Biochemist: The target is 7,8-dihydroneopterin aldolase: MNFNLATIKIKNLRLRTYIGINEDEIKNKQDVVVNVKIDYDAEKATNTDDMSDALNYKTITKAIIKLVEDNRFSLLEKLTADVLSIAAEHSSVRYAEVEVDKPHALRFSDSVSLTLSCNKTG

The starting minibinder is: METVTHQGKEYKVKNIEFYEDGFKVTFEDGEYFYDYEKNIDFDVFDGWSDEELLDRAAWLAAWGIYEEQKKEENQ

All structures and outcomes here come from computation, not experiment.

The binder's His6 grazes target Asp31, and its Glu67 forms a salt bridge with target Arg14. Should H6Y/E67D be avoided?

Structural biologist: Not necessarily; it's predicted to be neutral, so the starting design stays. Tyr6 packs against and hydrogen-bonds to target Asp31 and His104, but the shorter Asp67 loses the bridge and binder Gln7 loses its bond to Asp31. Gains and losses may cancel.

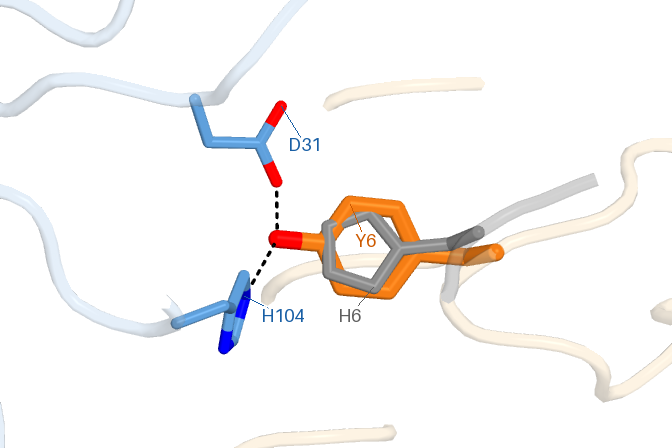
H6Y beside target Asp31 and His104, with the old side chain gray, the new one orange and target residues blue. The close-ups each come from a single predicted structure, whose polar contacts are dashed; the discussion ignores those that don't recur across predictions.

Biochemist: Binder Glu72 has no lasting target contact. Is binding preserved in H6Y/E67D/E72A?

Structural biologist: Yes, essentially preserved in the prediction, though nothing is carried forward. Tyr6 makes the same contacts, and Ala72 also stays clear of the target, probably explaining its indifference.

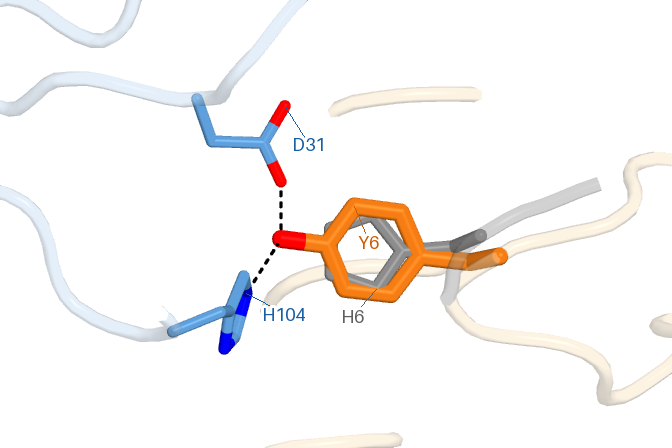
H6Y with target Asp31 and His104.

Biochemist: Binder Val44 rests on target Thr61 and Leu60 on target Arg14, while Phe33 has no steady target partner. Would F33S/V44L/L60I strengthen the grip?

Structural biologist: No, the predicted grip is far weaker, with no reliable bound arrangement. Serine might undermine the binder's fold by replacing an aromatic ring, but no substitution is isolated.

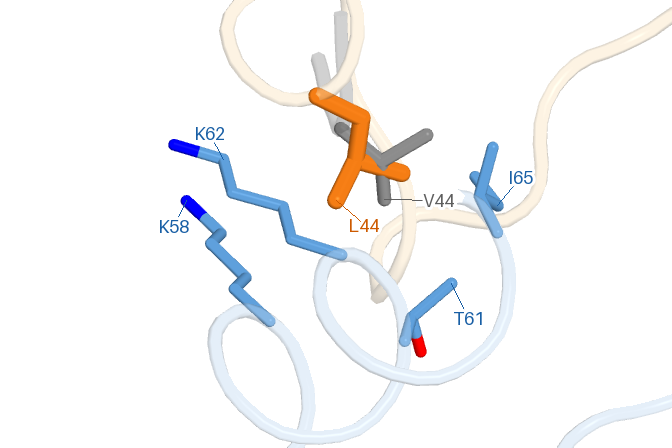
V44L with target Lys58, Thr61, Lys62 and Ile65.

Biochemist: Binder Gln7 contacts target Asp31 and His104, Asp46 pairs with target Lys58 and Lys62, and Trp63 covers target Arg14, Asp31 and Val33. Does Q7N/D46M/W63G weaken or strengthen binding?

Structural biologist: It weakens predicted binding greatly, and no convincing complex emerges. Losing both a charge partner and a broad ring probably removes too much.

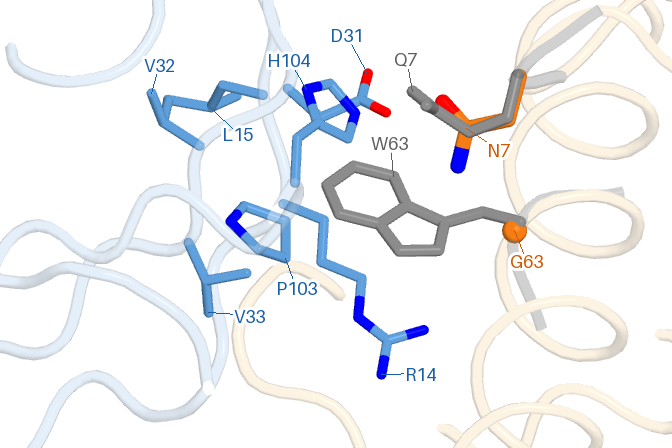
W63G and Q7N overlaid on the earlier pose, near target Arg14, Asp31, Val33 and His104.

Biochemist: Binder Phe45 lies against target Ile65. Should Q7N/V44L/F45Y, which also revisits Gln7 and Val44, go into affinity maturation?

Structural biologist: No; it seems to undermine modelled binding severely. Asn7 retains only target His104, Tyr45 stays on Ile65, and Leu44 reaches target Lys58, Thr61 and Lys62. Binder Asp46 loses its Lys58 bridge, though other bridges form. The bulkier leucine may disturb this loop.

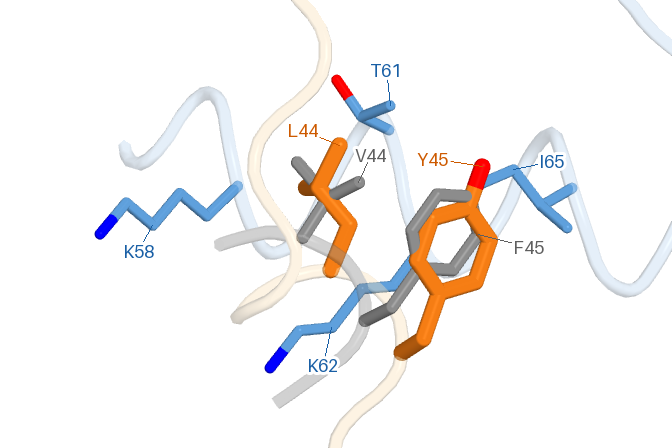
V44L and F45Y with target Lys58, Thr61, Lys62 and Ile65.

Biochemist: The binder's loop residue Ile40 touches target Ile10 and Leu13. Does binding survive changing it along with His6, in H6Y/I40P?

Structural biologist: Yes, it's computed to be about the same, so the starting design stays. Pro40 shifts onto target Lys11, Asn12 and Leu13, and Tyr6 bonds as before. This looks like an even exchange of contacts.

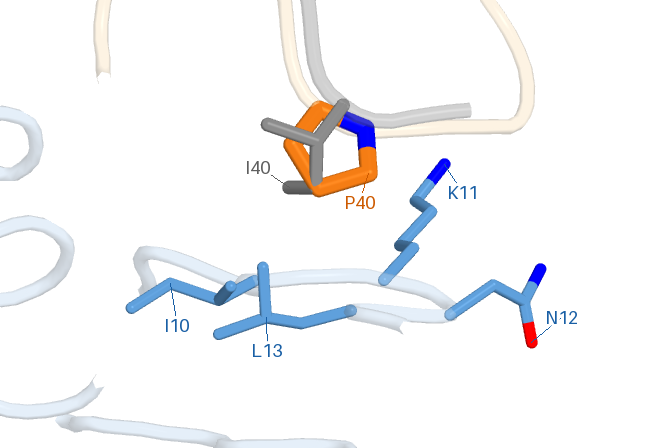
I40P with target Ile10, Lys11, Asn12 and Leu13.

Biochemist: Would H6Y/I40P/F45Y, which also changes the ring on target Ile65, tighten the grip?

Structural biologist: Yes, predicted binding is far stronger, making this the best design so far. Tyr6 and Pro40 repeat their contacts, and Tyr45 still meets Ile65. Only F45Y differs from the previous step, so it makes the difference here, although the contacts don't explain why. It also appears in the much poorer Q7N/V44L/F45Y, so its companions evidently matter.

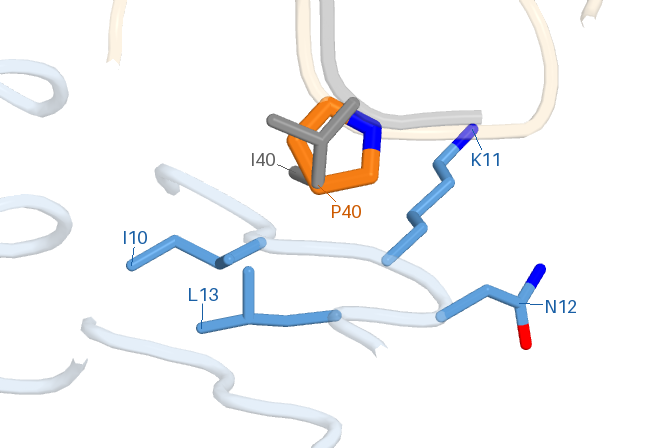
I40P beside target Ile10 through Leu13.

Biochemist: In that design, Gln7 touches target His104, and helical Trp59 spans target Arg14, Leu15 and Arg16. Does Q7L/W59E loosen or tighten the hold?

Structural biologist: It loosens the modelled hold sharply. Leu7 keeps His104, but Glu59 makes no lasting contact despite the nearby arginines. That patch seems to suit a broad ring better than a simple opposite charge.

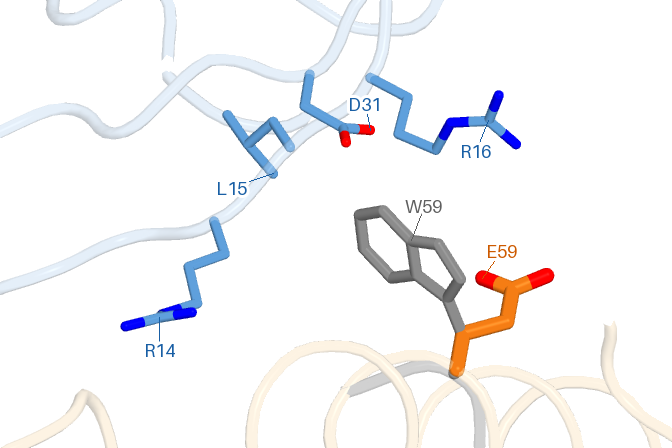
W59E with target Arg14, Leu15, Arg16 and Asp31.

Biochemist: Binder Pro40 lies along target Lys11 through Leu13, Val44 touches target Tyr57, Thr61 and Ile65, and Glu67 pairs with target Arg14. Should P40K/V44I/E67D be avoided?

Structural biologist: Yes, predicted binding drops steeply, and the binder's placement becomes uncertain. Lys40 might be repelled by target Lys11, although the other substitutions could contribute.

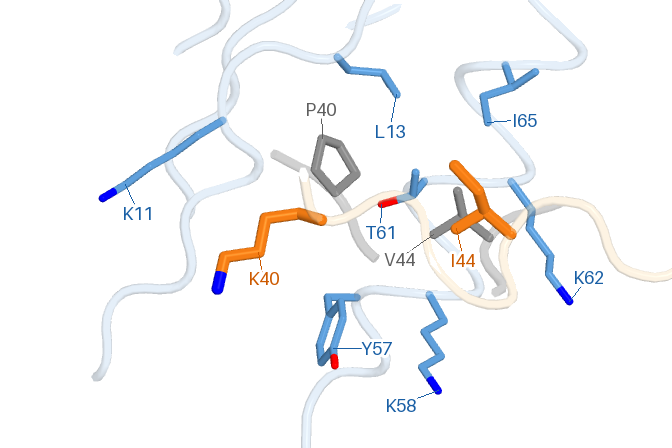
V44I and P40K near target Lys11, Leu13, Tyr57, Thr61 and Ile65.

Biochemist: Binder Tyr66 brushes target His104, which Gln7 also touches. With the bridging Glu67 changed too, is binding preserved in Q7N/Y66L/E67K?

Structural biologist: No, it's predicted to be greatly reduced, with no trustworthy pose. Putting lysine opposite target Arg14 plausibly turns attraction into repulsion, but that effect isn't isolated.

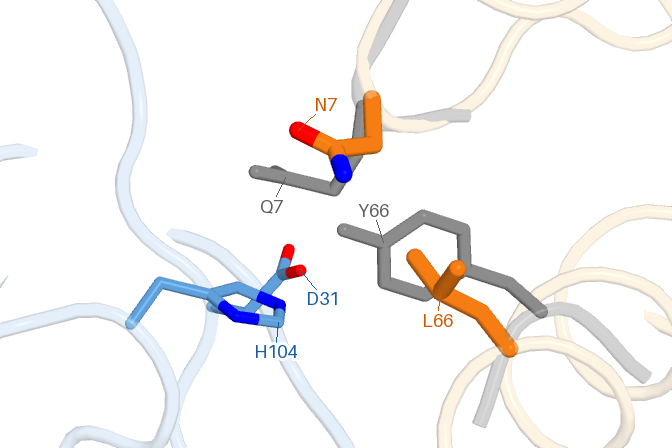
Q7N and Y66L overlaid on the earlier pose, with target Asp31 and His104.

Biochemist: Binder Tyr32 skims target Arg14, and helical Arg56 forms a salt bridge with target Glu69. Would Y32F/R56M strengthen binding?

Structural biologist: No, computed binding is far weaker, and the complex is unresolved. Methionine cannot form that bridge, a likely cost, though the missing tyrosine hydroxyl may matter too.

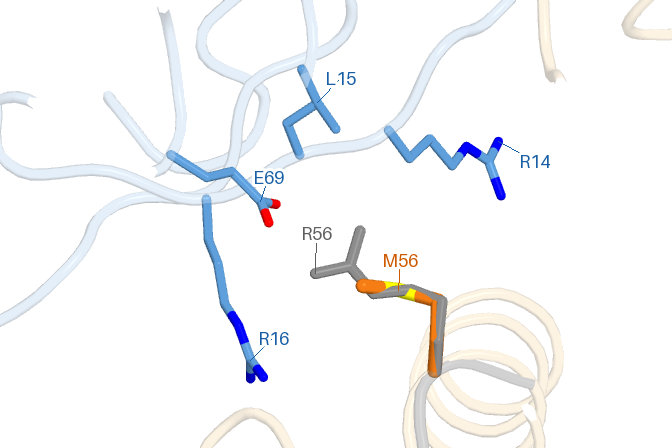
R56M overlaid on the earlier pose, with target Arg14, Leu15, Arg16 and Glu69.

Biochemist: Binder Lys38 makes a backbone hydrogen bond to target Asn12. Does K38W/R56H, again replacing target Glu69's partner, weaken or strengthen the grip?

Structural biologist: It weakens the predicted grip drastically, leaving no dependable placement. Histidine is shorter than arginine and mostly uncharged, so both Arg56 replacements suggest the bridge matters, though neither comes alone.

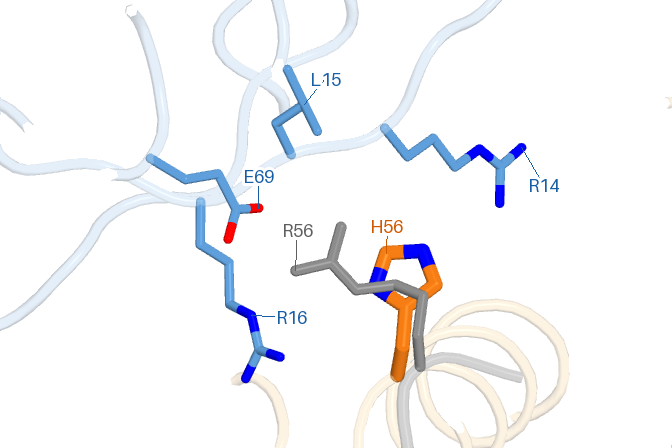
R56H with target Arg14, Leu15, Arg16 and Glu69.

Biochemist: Binder Pro40 sits by target Leu13, while Trp59 and Trp63 both contact target Arg14. Does P40Y/W59T/W63A belong in affinity maturation?

Structural biologist: No; expected binding is far poorer, and the binder docks differently. Tyr40 hydrogen-bonds to target Arg14 and Asp31, Thr59 just grazes target Asp70, and Ala63 has no steady partner. The tryptophans probably anchor the earlier arrangement.

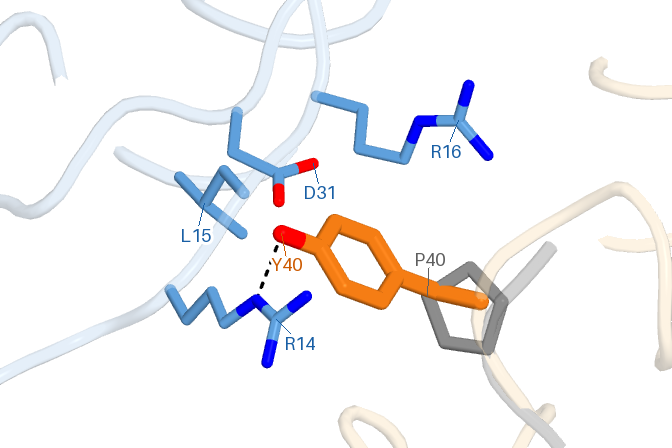
P40Y with target Arg14, Leu15, Arg16 and Asp31, the old binder overlaid on the new pose.

Biochemist: Binder Leu60 rests on target Arg14, while Glu37 and Tyr66 lightly touch target Lys11 and His104, respectively. Should E37N/L60Y/Y66W be avoided?

Structural biologist: Yes, modelled binding falls a long way. Tyr60 hydrogen-bonds to Arg14 and Trp66 lies against His104, but Asn37 disengages, and the salt bridges from binder Asp46 to target Lys58 and binder Glu67 to Arg14 vanish. The larger rings may displace useful charge pairs.

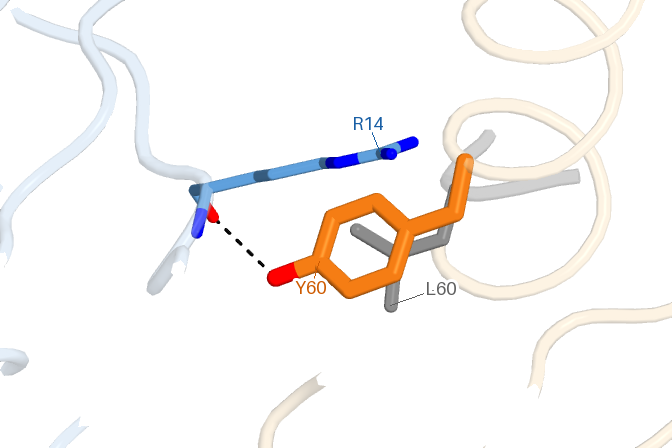
L60Y with target Arg14.

Biochemist: The binder's loop residue Asp41 hardly reaches target Tyr57, and Glu67 pairs with target Arg14. Is binding preserved in D41P/E67D?

Structural biologist: Preserved and improved in the prediction, so this becomes the best design so far. Pro41 settles against Tyr57, Asp67 holds the bridge here, and binder Glu37 and Asp46 gain backbone hydrogen bonds to target Lys11 and Lys62. Consecutive prolines may stiffen the loop helpfully, but neither substitution can take sole credit.

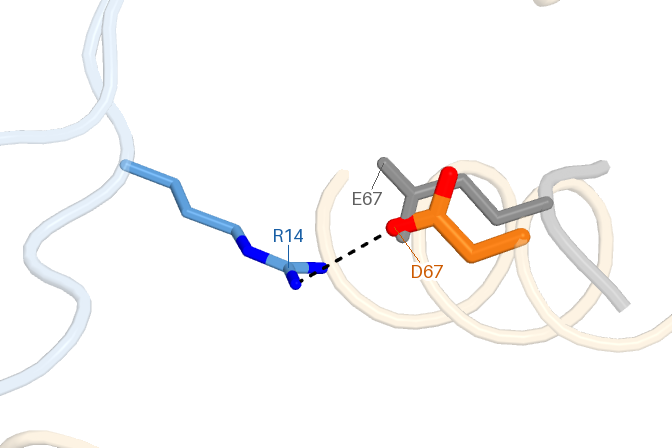
E67D with target Arg14.

Biochemist: Now binder Tyr45 touches target Ile65, Asp46 engages target Lys58 and Lys62, and Leu60 meets target Arg14. Would Y45R/D46E/L60F strengthen the hold?

Structural biologist: No, the predicted hold is much weaker, without a credible bound structure. Arginine probably suits a hydrophobic spot near lysines poorly, though the other two substitutions also add bulk.

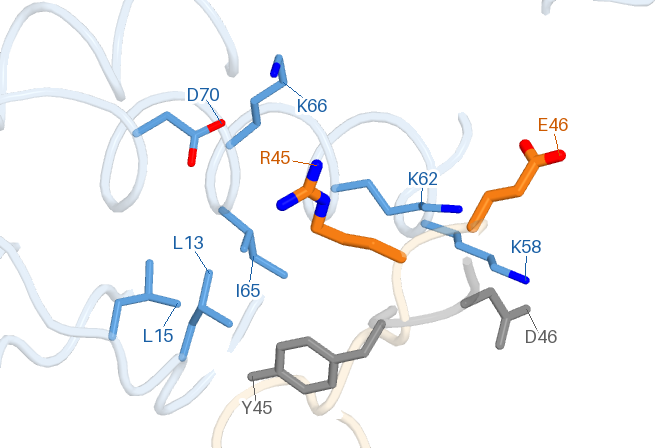
Y45R and D46E overlaid on the earlier pose, near target Lys58, Lys62 and Ile65.

Biochemist: Binder Glu37 has its backbone bond to target Lys11, and Leu60 remains on target Arg14. Does E37P/L60F weaken or strengthen binding?

Structural biologist: It weakens computed binding greatly. Pro37, lacking a backbone amide hydrogen, loses Lys11. Phe60 contacts Arg14 and adds a backbone bond, but binder Asp67 loses its bridge. As with Tyr60, a ring here may crowd that arginine.

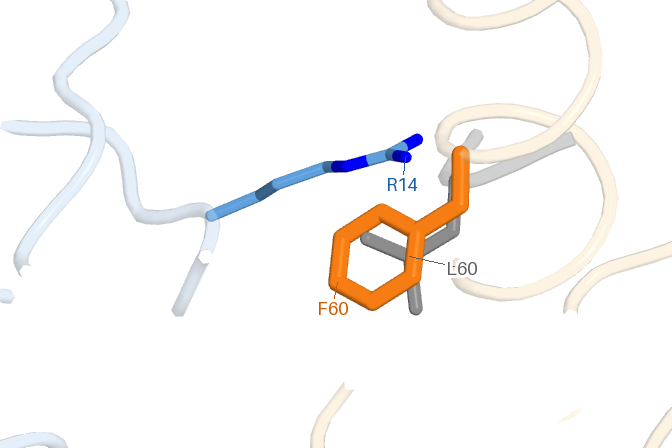
L60F with target Arg14.

Biochemist: Which design is best overall?

Structural biologist: H6Y/I40P/D41P/F45Y/E67D, which has a confidently modelled interface and far better predicted binding than the start: METVTYQGKEYKVKNIEFYEDGFKVTFEDGEYFYDYEKNPPFDVYDGWSDEELLDRAAWLAAWGIYDEQKKEENQ

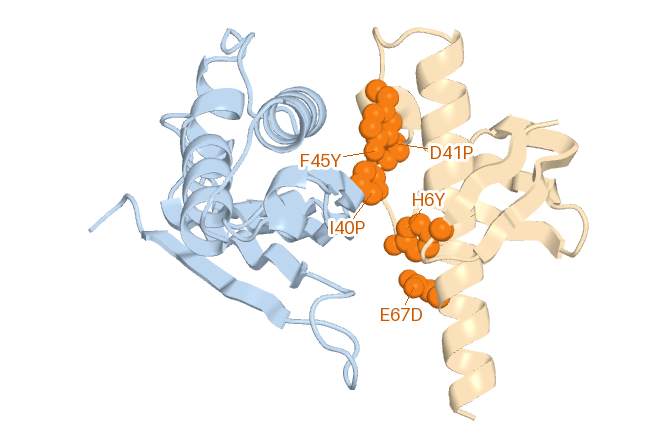
The final complex, with the target pale blue, the binder pale orange and the substituted side chains as orange spheres.

Biochemist: What does this target want from a binder?

Structural biologist: Over the target's strands, the predictions favor broad rings at binder positions 59 and 63, leucine at 60 and an acid at 67, all around target Arg14. Binder Tyr6 adds packing and hydrogen bonds at target Asp31 and His104. In the binder's loop, they favor prolines at 40 and 41, with backbone bonds from 37 and 38 to target Lys11 and Asn12.

Along the target's helical face, they favor binder Val44 and Tyr45 against target Ile65, aspartates at 43 and 46 beside target Lys58, and binder Arg56 opposite target Glu69.

They argue against giving up the tryptophans or Arg56, adding positive charge at 40, 45 or 67, enlarging 44 or 60, and putting proline at 37. Those warnings come from combined substitutions, so each remains an inference.